Scientist: The target is a bacterial HTH araC/xylS-type domain-containing protein: MDGIAIGTDVVGEGKGAGRHPDSKLDGQAPTPTSGLPQARLQRVTQHIQSNLHRGLPLAELSAVVNMSPYHFARLFKRSTSVPPHRFVVRQRIDAAATLLTDPEWSIQAIAKAVGFRRASHFTNTFRRITGATPSVYRNRRRGK

The starting binder is a nanobody: EVQLVESGGGLVQAGGSLRLSCVASGIDISDTGLAWYRQPPGNERDWVATIVNYLKILADSVKGRFTVSRDNAKNTLYLQMNSLEPEDTATYYCWDIDRRIWGQGTLVTVSS

Predicted complex (target, then binder):
């Protein structure tokens, strides 16, 4: 799983979530140097990818793998090289990039399908991450 | 040598169910977006469903009756069609969004 650097402005994401150090829950989870165990990593990344259309707060993601939010965020970043909120935004933009190649999909419909409430936030985030607006990106793909 | 091959079409009574399969060869479907389209006789192709990774999107006309899925190990895209209506009669095509490749189609006929 490759690390992805992604901006923080997305639908349903809270500020500063998951940074409290005393939320540690350590029963079964190993914390050596390896990050999340493979099965837990797969479970939470699949959960993210299946639910891009709606908010994915840190507490929900950590509950998928039975960890406190703070502990989860640290191990997730170790496994993926990015914090959970950046991973979610990148997954949304990657899905949007694929949808942009299908002419049936308006930019507004794509934004909604991948979890942006406002098309302007989608456009700005997409441009920041990909280097082009959704409209420009789509036109470059059609001209190929 | 890159091919998408649909199967599972046929004649079914209204209210019935079918599962369509689209087997890919020469490509790995795990890294691409996939879609189902249908073309009713004498009409244009209509979008039915899209899957990108685990994000699944259905057309309003089939929402609640159809589901889309894929099995990356079998390199296969599926469309489960339940509560079929005569208006679902069409040739169904799978579509690789990124490579812009169509399958050959499989005919579904729903009798009333």
């Amino acid at each position: 799983m490759d690390g992805i650097a992604i901006g923080t402005d997305v639908v349903g994401e809270g500020k500063g979530a998951g940074r409290h150090p005393d939320s540690k829950l350590d029963g079964q989870a190993p914390t050596p140097t390896s990050g999340l165990p493979q099965a837990r990593l797969q479970r939470v990344t699949q959960h993210i990818q299946s639910n891009l259309h709606r908010g994915l707060p840190l507490a929900e993601l950590s509950a998928v793998v039975n960890m406190s939010p703070y502990h989860f965020a640290r191990l997730f970043k170790r496994s993926t090289s990015v914090p959970p909120h950046r991973f979610v935004v990148r997954q949304r933009i990657d899905a949007a990039a694929t949808l942009l190649t299908d002419p049936e999909w308006s930019i507004q419909a794509i934004a909604k399908a991948v979890g942006f409430r406002r098309a302007s936030h989608f456009t700005n985030t997409f441009r920041r991450i990909t280097g082009a607006t959704p409209s420009v990106y789509r036109n470059r793909r059609r001209g190929k | 040598e890159v091919q998408l091959v649909e199967s599972g079409g046929g004649l079914v009574q209204a209210g019935g169910s079918l599962r369509l399969s689209c087997v890919a060869s020469g490509i790995d479907i795990s890294d691409t977006g996939l879609a189902w389209y249908r073309q009713p006789p004498g009409n244009e192709r209509d979008w039915v469903a899209t899957i990108v990774n685990y994000l699944k999107i259905l057309a309003d006309s089939v929402k609640g009756r159809f589901t889309v899925s894929r099995d990356n190990a079998k390199n296969t895209l599926y469309l489960q069609m339940n509560s079929l209506e005569p208006e679902d009669t069409a040739t169904y095509y799978c579509w690789d969004i990124d490579r812009r490749i169509w399958g050959q189609g499989t005919l579904v006929t729903v009798s009333s």

How does it sit?

Colleague: The structures and binding outcomes here are all computed predictions, not measurements. Numbering runs sequentially along each chain. In CDR2, V52 lies against target A95, T98 and L99, and I57 against target L99 and W105. Binder Y54 rests on the target's helical Q46, Q49 and S50, hydrogen bonding to Q46. In CDR3, I97 meets target T98 and T101, D98 forms a salt bridge with target R141, and R100 hydrogen bonds to that arginine's backbone. Framework residues Y37 and W47 cover target loop residues D102, E104 and W105.

Scientist: Before I order Y54A/R100D, does it hurt binding?

Colleague: Yes, predicted binding suffers badly, and no reliable pose emerges. Alanine removes the ring that covered target Q46, Q49 and S50, while aspartate cannot donate arginine's hydrogen bond to the target R141 backbone. Either loss could be responsible.

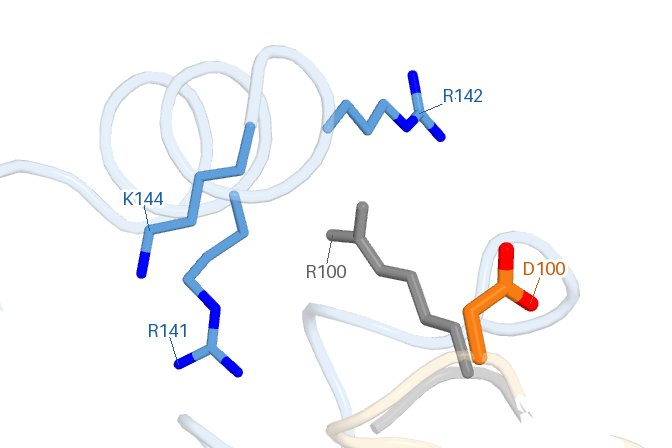
R100D laid onto the earlier pose near target R141, R142 and K144, with the old side chain gray, the new one orange and target residues blue. The close-ups each come from a single predicted structure, whose polar contacts are dashed; the text follows the consensus of the predictions, so the two can differ.

Scientist: Is the I57L/D98Q mutant predicted to bind more strongly?

Colleague: Yes, it is predicted to, and it becomes the running best. Binder L57 keeps target W105 and exchanges L99 for A113. Binder Q98 gives up the salt bridge and settles against target T98. Meanwhile, binder I97 gains target D102, and R100 hydrogen bonds to the target T101 backbone. Neither substitution can be credited alone.

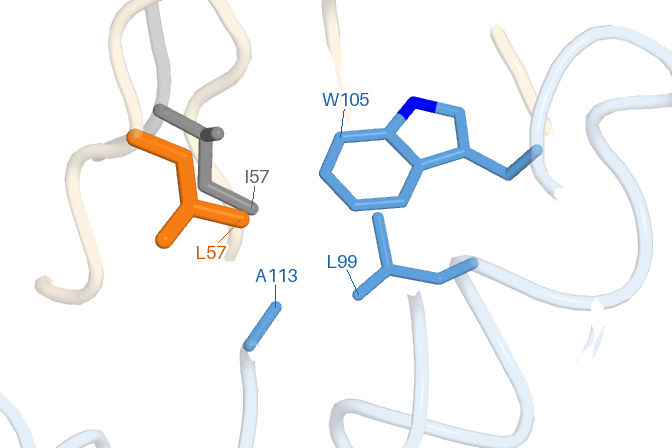
I57L beside target L99, W105 and A113.

Scientist: I'm thinking about adding Y54L. Worth it?

Colleague: Probably, yes. A large gain in binding is predicted, so it joins the running best. Leucine keeps tyrosine's contacts with target Q46 and Q49 but leaves S50. A smaller nonpolar side chain may fit against the glutamines' methylene groups more comfortably than a rigid ring.

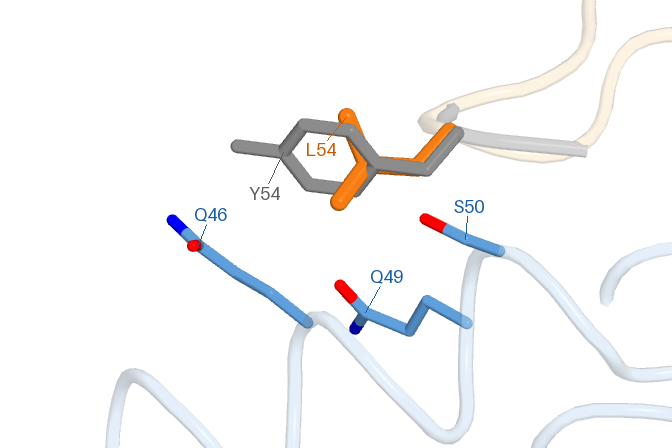
Y54L beside target Q46, Q49 and S50.

Scientist: Does the L54G mutant hold on more tightly?

Colleague: Seemingly not; its modelled grip loosens. Glycine makes a backbone hydrogen bond to target S50, which apparently cannot compensate for losing leucine's packing against Q46 and Q49.

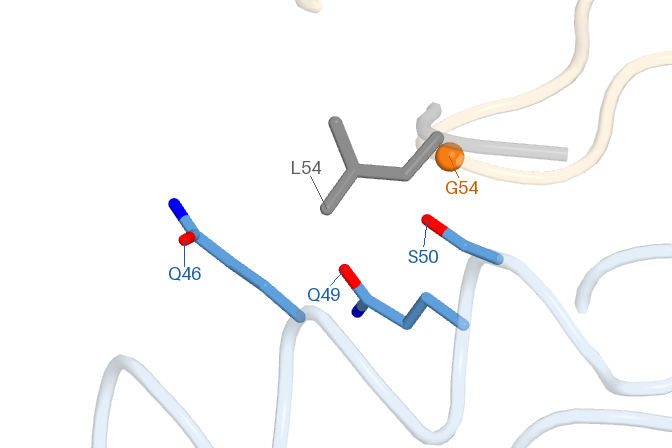
L54G with target Q46, Q49 and S50.

Scientist: Before G33E goes on the order sheet, does it hurt binding?

Colleague: Yes, predicted binding falls sharply. This CDR1 glycine only grazes target T98. Glutamate presses against it, while binder Q98 loses its own contact there and binder I97 loses a backbone hydrogen bond to target T101. The added bulk and charge may displace CDR3.

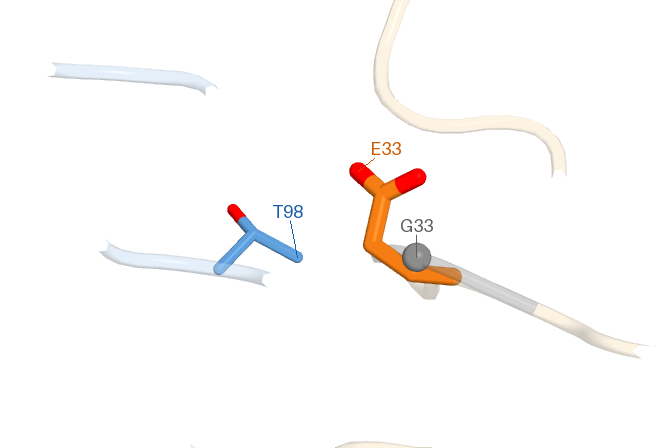
G33E beside target T98.

Scientist: Is L54F predicted to bind more strongly?

Colleague: No, it is predicted to bind far more weakly. Phenylalanine keeps target Q46 and Q49 and adds S50, as tyrosine did. Both aromatics trail leucine badly, suggesting that the ring itself fits poorly, with or without a hydroxyl.

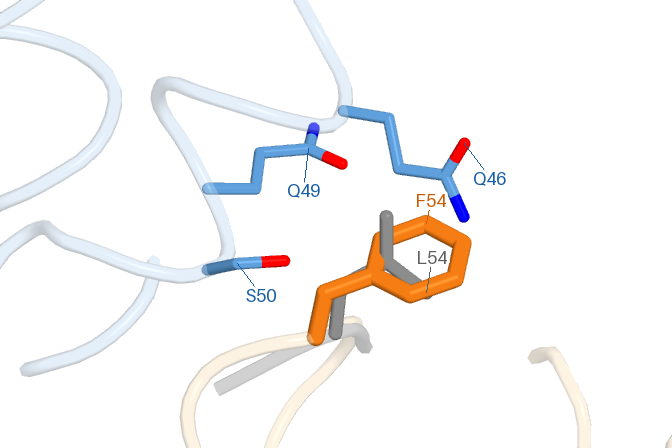
L54F against target Q46, Q49 and S50.

Scientist: How about I97L/R100Q in CDR3? Worth it?

Colleague: Not for binding; little change is expected, so the running best stands. Binder L97 shifts its packing from target T101 to L99, keeping T98, D102 and the backbone bond to T101. Binder Q100 preserves arginine's hydrogen bond to the target T101 backbone but loses R142, and binder Q98 leaves target T98. The retained hydrogen bonds may explain the tolerance.

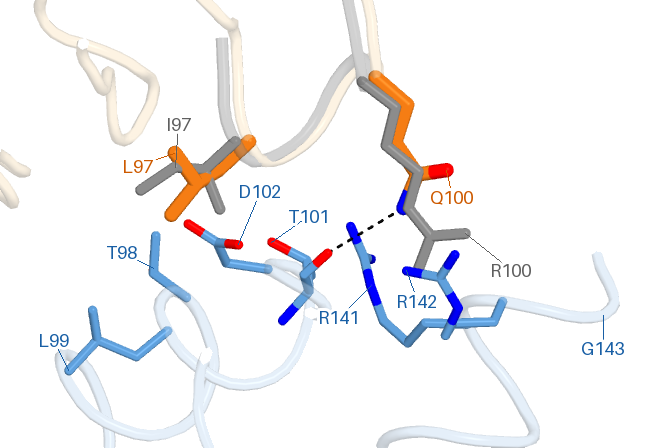
I97L/R100Q among target T98, L99, T101, D102 and R142.

Scientist: Does L55Q/L57V hold the target more tightly?

Colleague: Seemingly not; its predicted grip is far looser, with no dependable placement. In CDR2, L55 lightly brushes a largely nonpolar target patch including L52, A95, A113 and V114, while L57 meets target W105 and A113. Glutamine adds polarity and valine shortens the reach, and either might matter.

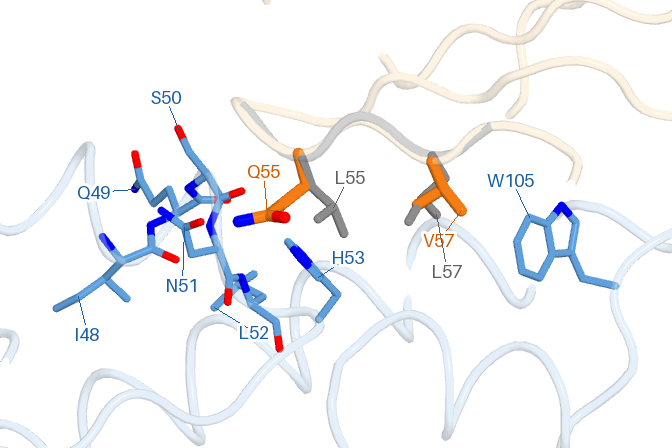
L55Q/L57V laid onto the earlier pose near target Q49, L52, H53 and W105.

Scientist: Before I order D28L/I97L, does binding suffer?

Colleague: No, the prediction is essentially neutral, and neither substitution is carried forward. Position 28 in CDR1 makes no lasting target contact with either side chain. Binder L97 again trades packing on target T101 for L99 while keeping its backbone bond, so that position seems to accept either isomer.

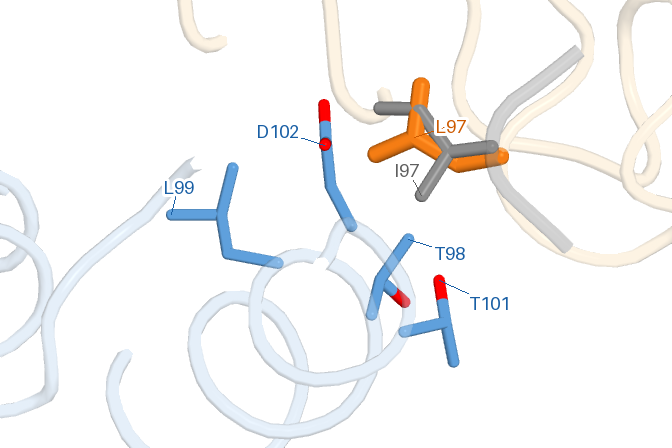
I97L beside target T98, L99, T101 and D102.

Scientist: Is the L57M mutant expected to bind more strongly?

Colleague: No, its computed binding is much weaker. Methionine retains leucine's contacts with target W105 and A113 and even adds L99, so the contacts don't explain the drop.

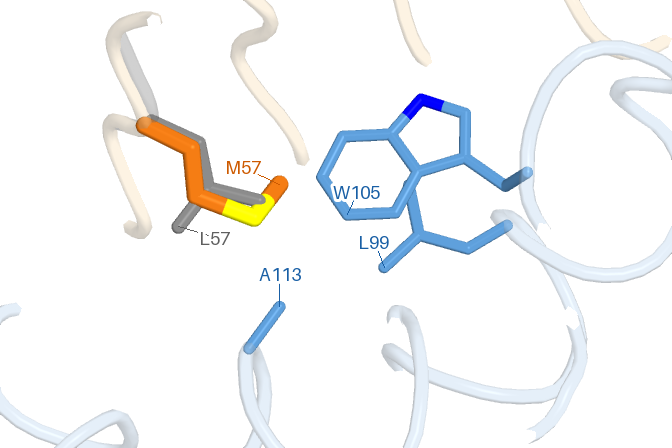
L57M with target L99, W105 and A113.

Scientist: I'm considering T50A/N53T. Worth it?

Colleague: Probably not; binding is predicted to fall. In CDR2, alanine loses threonine's faint contact with target L99 and W105, while position 53 skims target Q49 before and after. Binder I97 also stops packing against target T101. That hints at a shift in seating, though I can't assign it to either substitution.

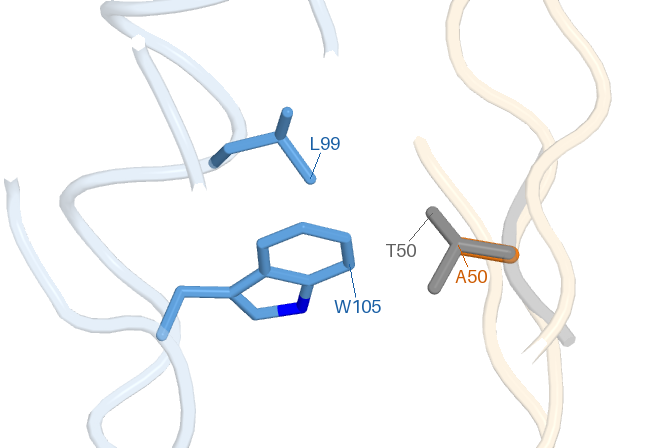
T50A near target L99 and W105.

Scientist: Does the L55Y/R100G mutant hold on more tightly?

Colleague: Seemingly not; its modelled hold weakens greatly, and its pose is uncertain. Tyrosine may be too large for the patch around target L52 and V114. Glycine also removes the side chain that bonded to the target T101 backbone and leaned on R142, so the causes are entangled.

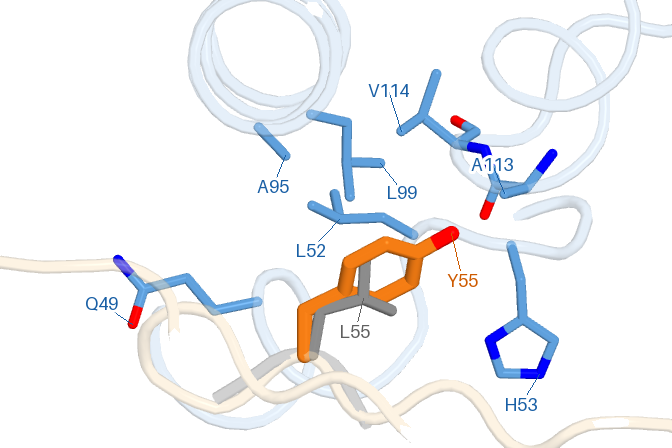
L55Y laid onto the earlier pose near target L52, H53, A95, A113 and V114.

Scientist: Before I put N53Y/R100E on the order sheet, does it hurt?

Colleague: Yes, predicted binding suffers severely, leaving no trustworthy pose. Tyrosine adds bulk where asparagine just reached target Q49. Glutamate cannot donate arginine's hydrogen bond to the target T101 backbone, however attractive its charge looks near R141 and R142. Either could account for the result.

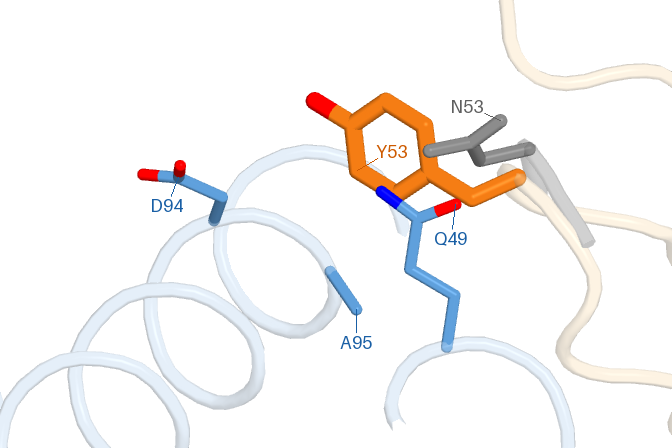
N53Y with target Q49, D94 and A95.

Scientist: Is L54I/L55R predicted to bind more strongly?

Colleague: No, it is predicted to be far weaker, without a clear binding position. Isoleucine branches closer to the backbone than the leucine lying against target Q46 and Q49, and arginine brings a long, charged side chain to the mostly nonpolar patch beside binder L55. Their effects can't be separated.

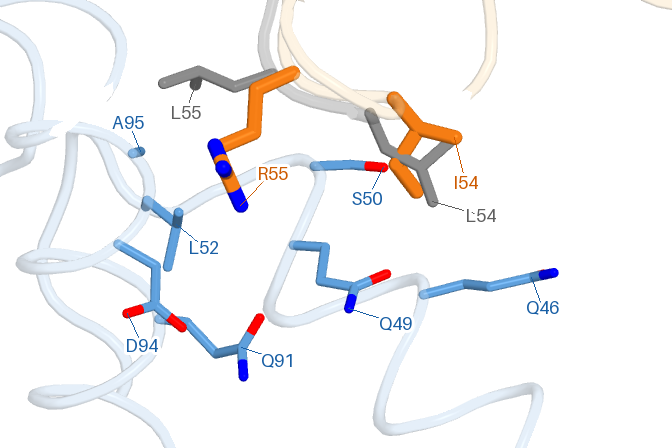
L54I/L55R laid onto the earlier pose near target Q46, Q49, L52, D94 and A95.

Scientist: I'm thinking about L54D. Worth it?

Colleague: Probably not; a steep fall in binding is predicted. Aspartate keeps target Q49, loses Q46 and picks up S50. It is probably too short and polar to replace leucine's packing, and partly burying a charge is costly.

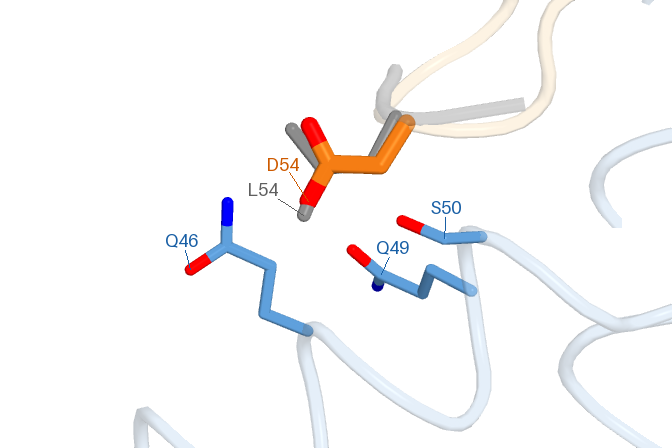
L54D beside target Q46, Q49 and S50.

Scientist: Which design comes out best overall?

Colleague: Y54L/I57L/D98Q, which is predicted to bind far better than the start, with moderate confidence in its modelled interface. Its sequence is: EVQLVESGGGLVQAGGSLRLSCVASGIDISDTGLAWYRQPPGNERDWVATIVNLLKLLADSVKGRFTVSRDNAKNTLYLQMNSLEPEDTATYYCWDIQRRIWGQGTLVTVSS

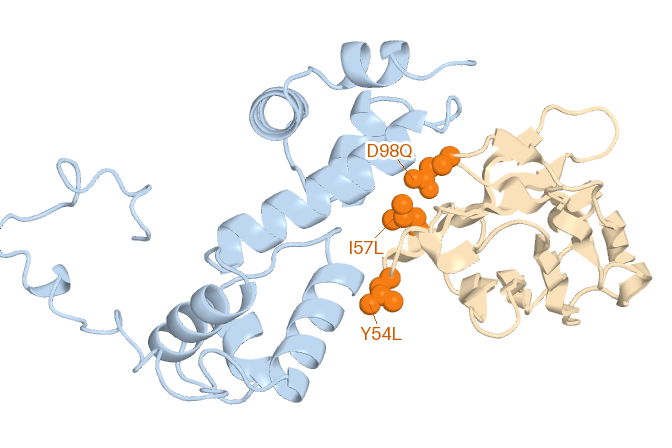
The whole final complex, with the target pale blue, the binder pale orange and the Y54L/I57L/D98Q side chains as orange spheres.

Scientist: So what does this target want from a binder?

Colleague: The predictions favor compact aliphatic side chains in CDR2: V52 against target A95, T98 and L99, L54 against target Q46 and Q49, and L57 against target W105 and A113. Leucine at 54 has the clearest support, since it beats tyrosine, phenylalanine, glycine and aspartate in direct comparisons.

In CDR3, they favor isoleucine or leucine at 97 and a hydrogen bond donor, arginine or glutamine, at 100, with both positions bonding to target T101. Binder Q98 rests on target T98, though its benefit appears only together with L57. In the framework, Y37 hydrogen bonds to target D102 and W47 lies against target W105, but these two, like binder V52, are never varied.

On the binder, the predictions argue against aromatics, glycine or aspartate at 54, methionine at 57 and glutamate at 33. Replacing L55, putting an acid or glycine at 100, or altering T50 and N53 also looks unfavorable, although that evidence comes only from paired substitutions.